Fitting a nanobody to a thioredoxin-like domain

The site on this target, a thioredoxin-like fold domain-containing protein from a Gammaproteobacteria bacterium, mixes nonpolar side chains with acidic groups and exposed loop backbone. A binder must cover the greasy surface without stranding polar atoms that would otherwise bond to water. All structures and binding changes described here are computed, and none has been measured at the bench.

Target sequence: MRIKVEIFSAPNCNICGKAVDVLKKLCNEIGDEAGDQKITWRRVNVVEEIDLAVSLGIISTPSIVIDNKLVFSGLPSTSKLREVLLERLDNN

Starting nanobody: QVQLVETGGGLVQPGGSLRLSCTASGFTFTISLMTWYRQAPGKQRELVAVILSGTGRTNYTDSVRGRFTISRDNTKNMVYLQMNSLKPEDTAVYYCNVNMFGSWGQGTQVTVSS

The predicted pose of the binder on its target:
């Protein structure tokens, strides 16, 4: 089973870049431990994807969407994000 | 530091109109989009309307499409929401935002009741 992670960001959002760095590192670490290709991720520019952002209920950035559902508004702690990702993989 | 001030709310009968205004200040980023949201008692905040600064493209939640119009003053960092044909279900506190920033103003109350 694969988990799709999307981080929604606004242009010129300084903390969104840090959020992307955290997510990229976590996805790589978990992919190495759990087997390759279990997690895919991308950064989504809300201006370019405004209809998608509206449909998902995005109201602030950064926001983290996992398997097409809004999970975090804002950047959670690294440990909380790791916990949620591992839980989703474990519950396949 | 970012301050969002919403005005123009009030009590209106069904079928009536209101025009909301929003002033945004205290930010250092370039505004790429402006939004209106609303929150009814006991419900989650929801997007109402959005306008993109570059293209002027707009989008609306389905329940207000054709009745509400978002617009902006390109020179003053102001955004407006013209609300026509108001219904009781439009009753809520209305909030604006810029670039979906993570903080909120106090909002402006809109009440639609006979």
């Amino acid at each position: 089973m694969r988990i799709k992670v999307e981080i929604f960001s606004a242009p010129n959002c300084n903390i969104c870049g840090k959020a992307v760095d955290v997510l990229k590192k976590l996805c790589n670490e978990i992919g190495d431990e759990a087997g390759d290709q279990k997690i895919t991720w991308r950064r989504v520019n809300v201006v370019e994807e405004i209809d998608l952002a509206v449909s998902l209920g995005i109201i602030s950035t950064p926001s983290i969407v996992i398997d097409n559902k809004l999970v975090f508004s804002g950047l959670p702690s690294t440990s909380k994000l790791r916990e949620v990702l591992l839980e989703r993989l474990d519950n396949n | 530091q970012v301050q969002l001030v919403e005005t123009g709310g009030g009590l209106v009968q069904p079928g009536g109109s209101l025009r909301l205004s929003c002033t945004a200040s205290g930010f250092t980023f370039t505004i790429s989009l402006m939004t209106w949201y609303r929150q009814a008692p006991g419900k989650q905040r929801e997007l109402v309307a959005v306008i993109l600064s570059g293209t002027g493209r707009t989008n609306y939640t389905d329940s207000v499409r054709g009745r509400f119009t978002i617009s902006r003053d390109n020179t003053k960092n102001m955004v407006y929401l013209q609300m026509n044909s108001l219904k009781p279900e439009d009753t809520a506190v209305y909030y604006c935002n810029v670039n979906m920033f993570g903080s909120w103003g106090q909002g402006t109350q809109v009440t639609v009741s006979s």

Numbering is sequential along each chain and follows no antibody scheme. Initially, binder M100 in CDR3 rests against target V46 and the I58 to T61 loop, binder Y37 bonds to the backbone of target I59, and binder R57 and N59 engage target D51. Each step makes replacements in the baseline, the best design up to that point.

1. Problem: Is predicted binding preserved in the M34L, G54S, F101R variant? Solution: Preserved and improved, so this becomes the baseline. Binder positions 34 in CDR1 and 54 in CDR2 have no lasting contact before or after. In CDR3, R101 grazes target N12 and S60, where F101 had no stable partner. Such faint contacts do not explain the gain, and no single replacement can be credited.

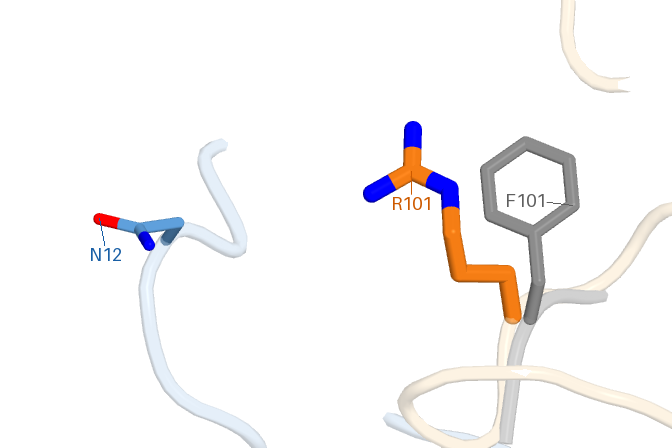
F101R beside target N12, with the old side chain gray, the new one orange and target residues blue. These views use one predicted model apiece and draw its polar contacts as dashes; the text counts only contacts that most of the models share.

2. Problem: What does L52R do to the modelled strength of the complex? Solution: It weakens it, and the baseline stands. Binder L52 in CDR2 lies against target V47 and I50, whereas arginine hydrogen-bonds to the backbone of target V47 and E48. Binder L33 takes over the nonpolar contacts, but the new bonds may not repay the cost of drawing a charged group out of water.

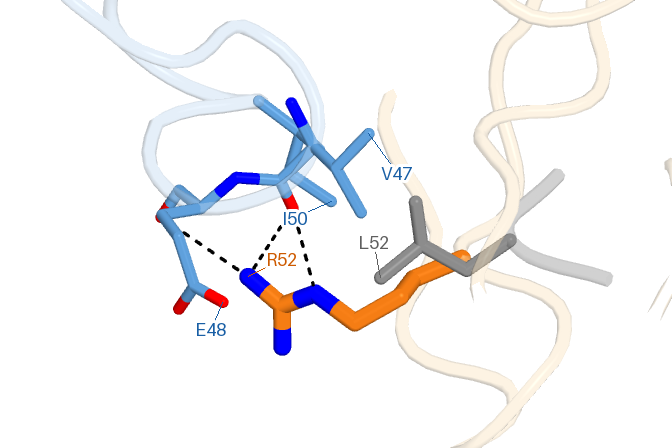
L52R with target V47, E48 and I50.

3. Problem: What impact do N59K, N99D and R101S have on computed binding strength? Solution: It decreases, so they are dropped. Binder K59 in CDR2 turns a hydrogen bond with target D51 into a salt bridge but loses target V54. In CDR3, D99 trades faint contacts for a hydrogen bond to target N12, and S101 only brushes target S60. The new polar pairings look attractive, and the contacts reveal no clear culprit.

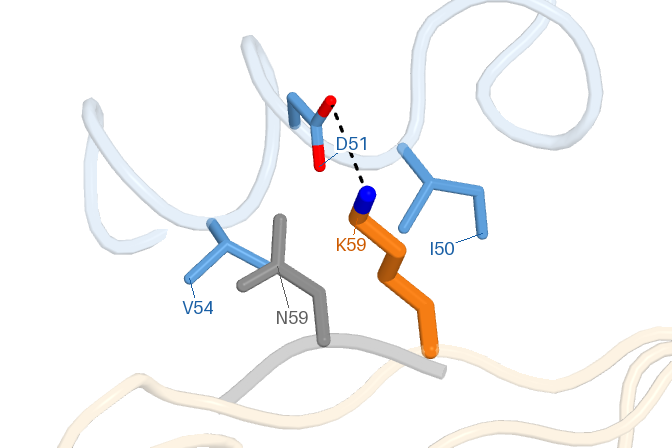
N59K with target I50, D51 and V54.

4. Problem: Do F29L, L33F and R101V do anything to predicted binding? Solution: Yes, they weaken it greatly and are not kept. In CDR1, L29 sits more firmly on target N12, and F33 extends from target V46 to A10 and V47. Binder V101 loses the arginine's light contacts, while M100 gains target I59 but gives up a hydrogen bond to target T61. That lost bond may outweigh the added nonpolar contact.

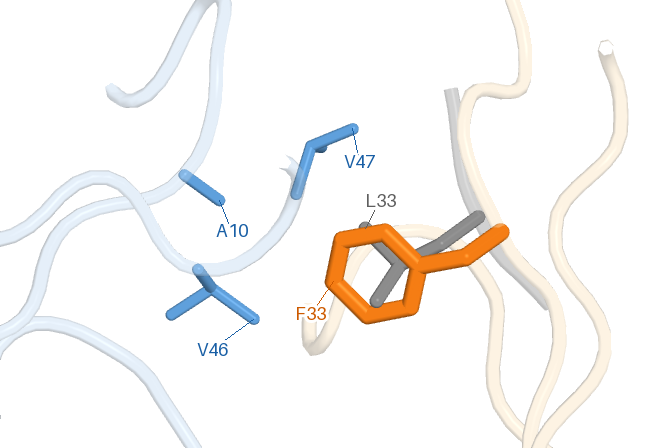
L33F with target A10, V46 and V47.

5. Problem: Does modelled binding hold up in the M100F variant? Solution: No, it is reduced, and methionine stays. The binder's new ring keeps target V46, S60 and T61 and adds I50 and I59. Its backbone pairing with target T61 survives, but another hydrogen bond to that residue goes, and binder L33 loses target V46. The rigid ring may fit poorly among its present neighbors.

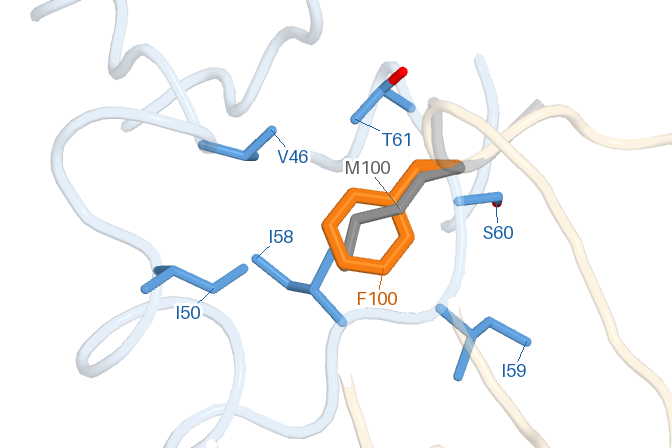
M100F with target V46, I50 and the I58 to T61 loop.

6. Problem: What do S32E, L33W and M100F do to the predicted strength of the complex? Solution: They strengthen it, and all enter the baseline. The binder shifts its pose. Its E32 lets go of target P11, while W33 leaves target V46 to cover P11 and V47, hydrogen-bonding to the P11 backbone. Binder F100 now reaches target A10 and V47 as well as V46, S60 and T61, and binder L52 loses its contacts. Since M100F alone is unfavorable, its value appears to depend on the accompanying replacements.

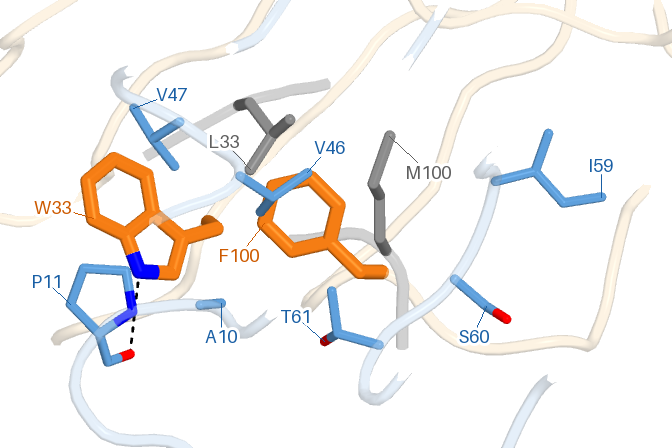
M100F and L33W with target A10, P11, V46, V47 and the I59 to T61 loop.

7. Problem: How does L52G affect computed binding strength? Solution: It increases, and glycine is carried forward. In the shifted pose, neither residue at binder position 52 holds a contact with the target, though binder E32 now meets target N12. The benefit is presumably indirect, perhaps from less bulk or more backbone freedom in CDR2.

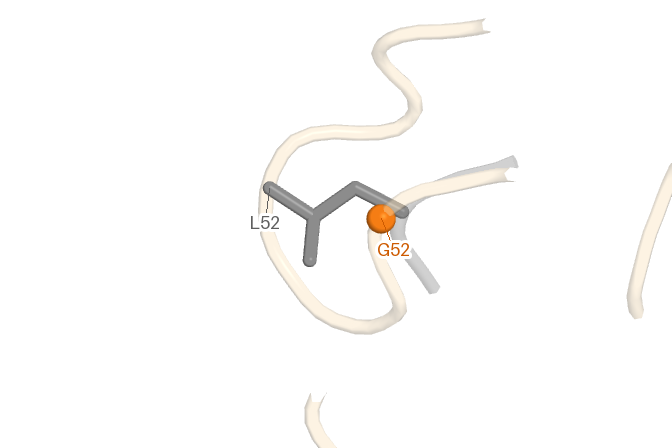
L52G, with no target residue near enough to be drawn.

8. Problem: Do W33L, F100M and G102D change predicted binding at all? Solution: Yes, they weaken it sharply, so the baseline remains. Binder L33 touches target V46, V47 and I50 but cannot make tryptophan's bond to the P11 backbone. Binder M100 loses target A10 and V47, and D102 in CDR3 finds no partner. The pose moves, and binder R57 and N59 return to target D51. Removing both aromatic residues is the likely cause, although G102D is not tested separately.

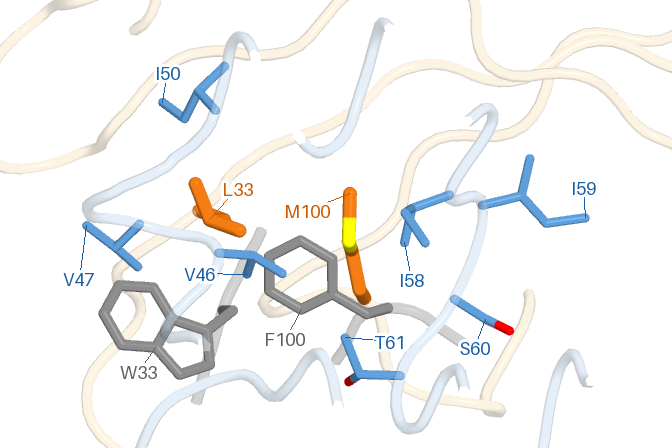
F100M and W33L with target V46, V47, I50 and the I58 to T61 loop.

9. Problem: Is modelled binding retained in the V50G, R57K, G102A variant? Solution: No, it is greatly reduced, and the variant is set aside. In the baseline, binder V50 touches target V47, R57 forms a salt bridge with target E48, and G102 has no steady partner. The variant cannot be placed reliably, so its contacts are unknown. Losing valine's nonpolar surface and arginine's reach could both matter.

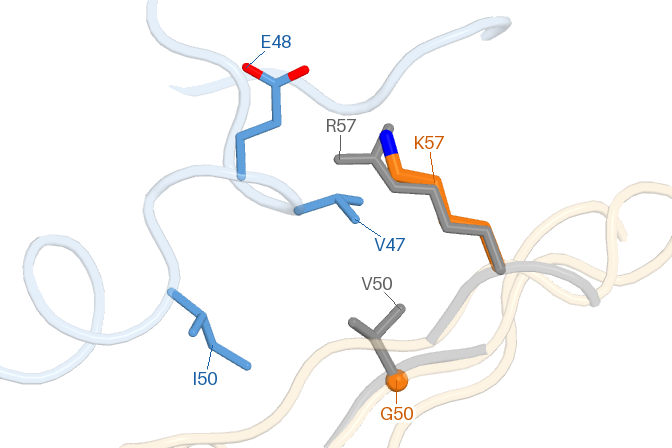
R57K and V50G, overlaid on the baseline pose, with target V47, E48 and I50.

10. Problem: What does W33A do to the computed strength of the complex? Solution: It weakens it severely, so tryptophan stays. Alanine gives up target P11, its backbone bond and V47. Binder F100 also loses target V47, and the framework's E46 and T61 lose target V54 and I50. This lone replacement suggests that W33 steadies the interface well beyond its own contacts.

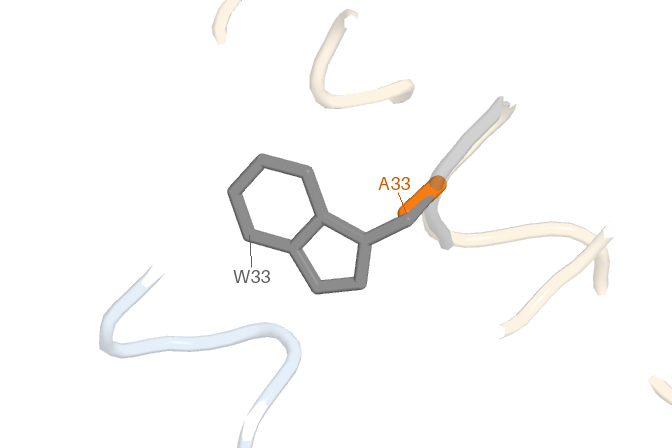
W33A, with the old binder laid onto the new pose and no target residue close enough to show.

11. Problem: What is the impact of W33Y, N59D and F100Y on predicted binding strength? Solution: It falls steeply, and none is adopted. No dependable pose emerges. Binder positions 33 and 100 stay aromatic, but tyrosine places its polar group differently from tryptophan and adds one to phenylalanine. Binder N59 bonds to the backbone of target V47 in the baseline, and aspartate cannot donate such a bond. Any of these could contribute.

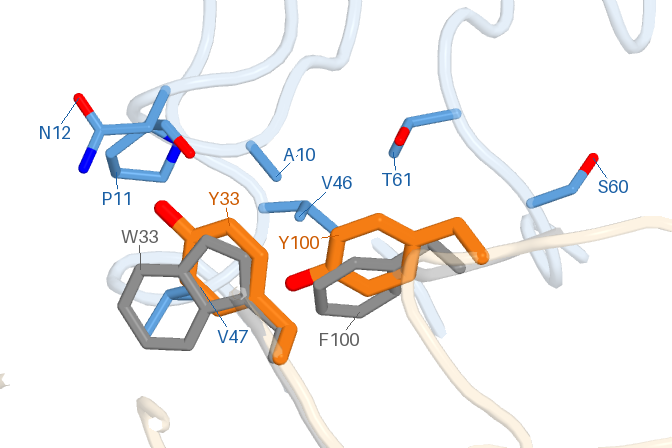
F100Y and W33Y, overlaid on the baseline pose, with target A10 to N12, V46, V47, S60 and T61.

12. Problem: Does G102P do anything to modelled binding? Solution: Not really, it is about neutral, and glycine remains. Binder G102 has no lasting contact, and proline just skims target S60. This edge of CDR3 appears to tolerate a stiffer backbone without profiting from it.

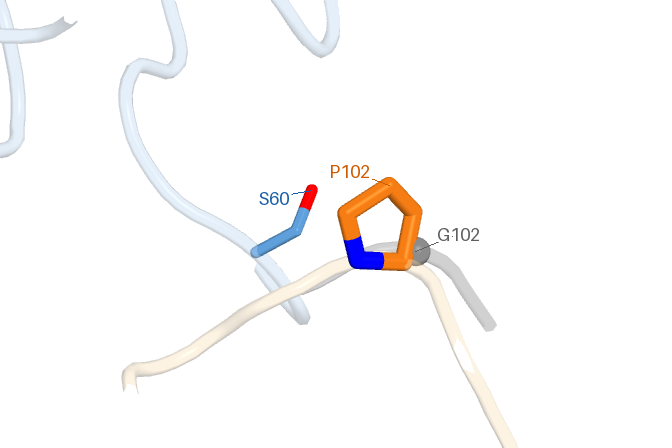
G102P beside target S60.

13. Problem: Is predicted binding preserved in the F100Y variant? Solution: No, it is much reduced, and the baseline holds. The binder's tyrosine keeps target A10, V46, S60 and the backbone pairing with T61, but loses V47. Its hydroxyl, the only chemical difference, gains no bond to the target and probably sits badly against this nonpolar patch.

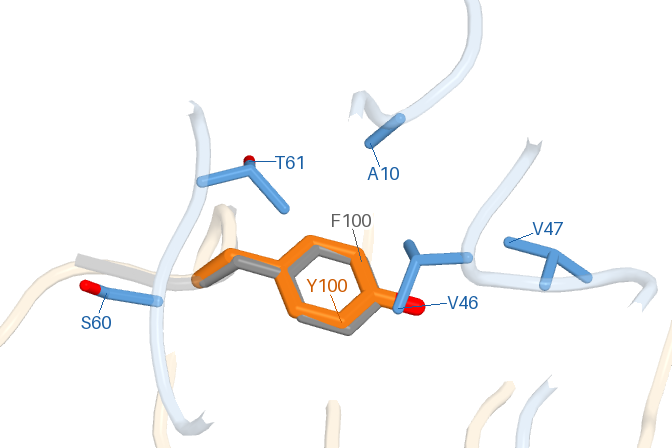
F100Y with target A10, V46, V47, S60 and T61.

14. Problem: What does F100I do to the modelled strength of the complex? Solution: It weakens it greatly and is discarded. The binder's isoleucine retains target S60 and the backbone pairing with T61, but not A10, V46 or V47. Being hydrophobic is apparently not enough, as a short, branched side chain cannot span what the ring covers.

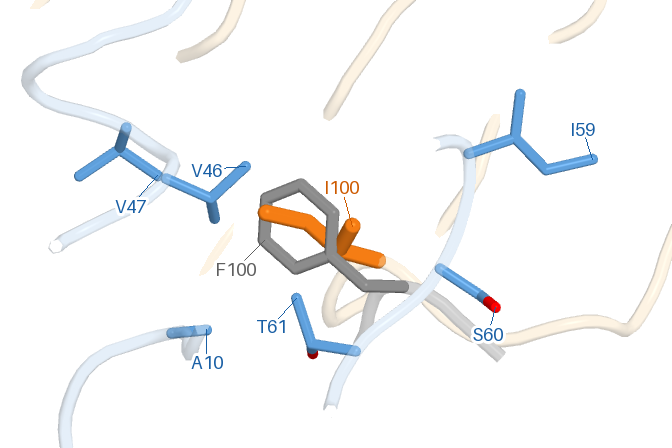
F100I with target A10, V46, V47 and the I59 to T61 loop.

15. Problem: How do W33D, N99Q and F100R affect computed binding strength? Solution: It drops heavily, leaving the baseline unchanged. The variant has no trustworthy placement. Binder N99 only grazes target T61 in the baseline, so the likelier cause is putting charges where binder W33 and F100 cover nonpolar target residues such as P11, V46 and V47.

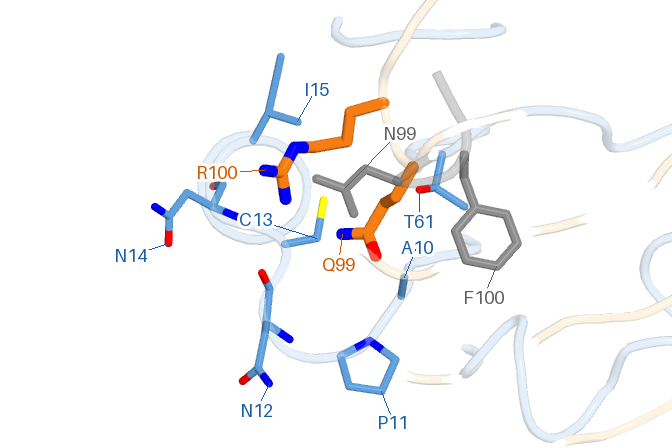
F100R and N99Q, overlaid on the baseline pose, with target A10 to I15 and T61.

16. Problem: Do W33F, V50T and N59T alter predicted binding? Solution: Yes, they weaken it greatly and are not retained. Binder F33 still touches target P11 but loses V47 and, lacking a ring NH, the backbone bond. Binder T50 keeps target V47, while T59 drops the bond to that residue's backbone. Binder E32 and R57 also part from target N12 and E48. The missing polar links plausibly share the blame.

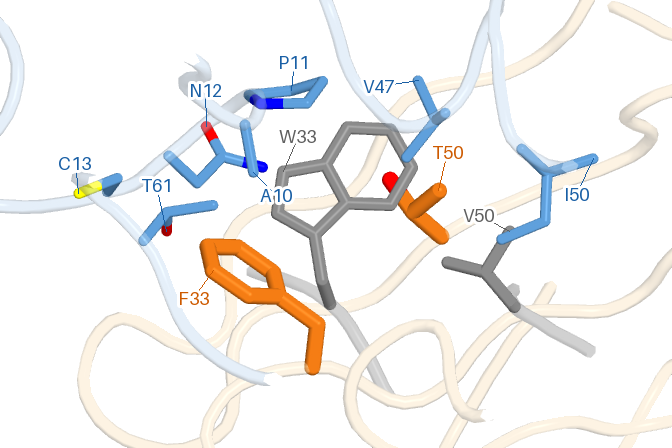
W33F and V50T with target A10 to C13, V47, I50 and T61.

17. Problem: Does modelled binding survive in the W33Y, N99A, F100L variant? Solution: No, it is far weaker, and the baseline stays. The pose is too uncertain to assign contacts. Binder N99 has only a glancing contact with target T61 to lose, but shrinking both W33 and F100 probably leaves target P11, V46 and V47 poorly covered.

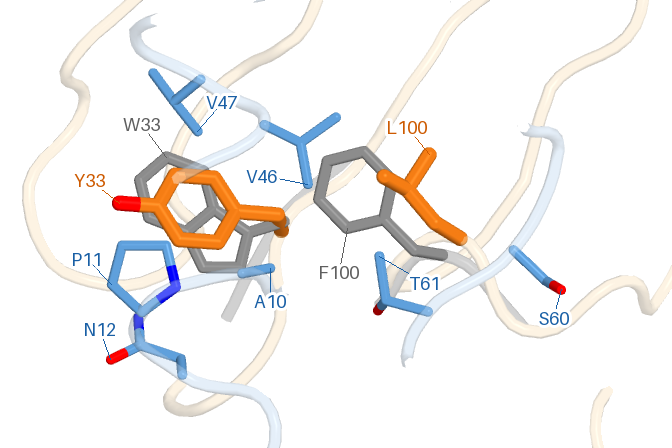
F100L and W33Y, overlaid on the baseline pose, with target A10 to N12, V46, V47, S60 and T61.

18. Problem: What do V50W, N59G and F100W do to the predicted strength of the complex? Solution: They weaken it drastically and are left out. No credible pose is found. Binder V50 and F100 both already reach target V47, so tryptophans there may crowd the interface, while glycine removes the side chain of binder N59 that bonds to the same residue.

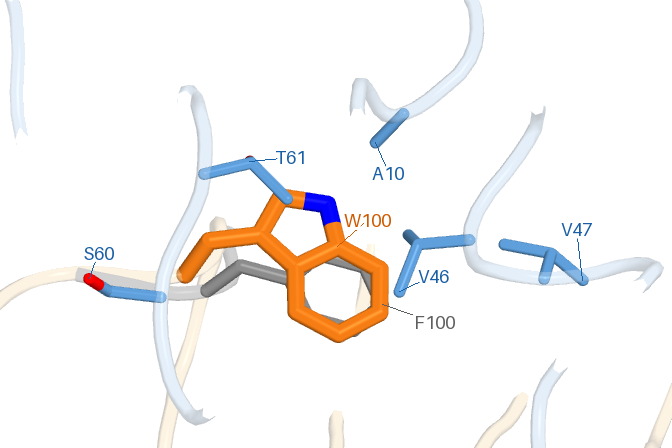
F100W, overlaid on the baseline pose, with target A10, V46, V47, S60 and T61.

The best design is the baseline from step 7, carrying S32E, L33W, M34L, L52G, G54S, M100F and F101R. It has a confidently modelled interface and is predicted to bind far better than the starting nanobody.

Final nanobody: QVQLVETGGGLVQPGGSLRLSCTASGFTFTIEWLTWYRQAPGKQRELVAVIGSSTGRTNYTDSVRGRFTISRDNTKNMVYLQMNSLKPEDTAVYYCNVNFRGSWGQGTQVTVSS

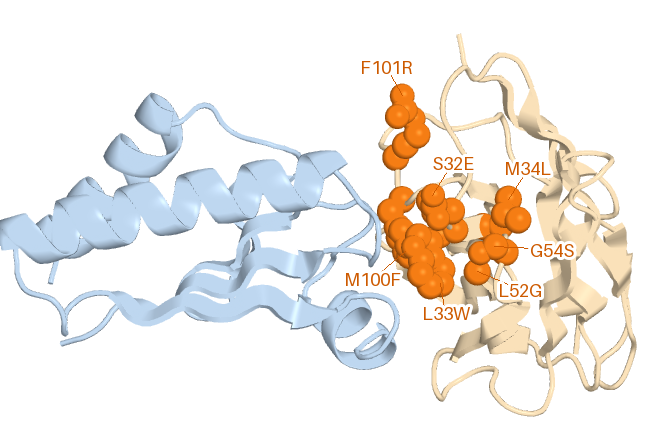
The final complex, with the target pale blue, the binder pale orange and side chains that differ from the start as orange spheres.

For this target, the predictions favor a pair of aromatic residues on the binder. Tryptophan at 33 covers target P11 and V47 and bonds to the P11 backbone. Phenylalanine at 100 spans target A10, V46 and V47 while pairing with the T61 backbone, though it is unfavorable when introduced alone beside L33.

Around them, the favored design keeps valine at 50 against target V47, asparagine at 59 for the V47 backbone and arginine at 57 for target E48, although none of these is tested alone. Its framework contributes too, with Y37 and W104 meeting target I59, L47 and T61 meeting target I50, E46 meeting target V54, and R65 pairing with target D51 despite the like charge of binder D62 nearby.

In this pose, the predictions prefer glycine to leucine at binder position 52 and tolerate proline at 102. They argue against shrinking W33, adding a hydroxyl to F100 or exchanging it for a short branched side chain, and, less directly, putting charge at either position.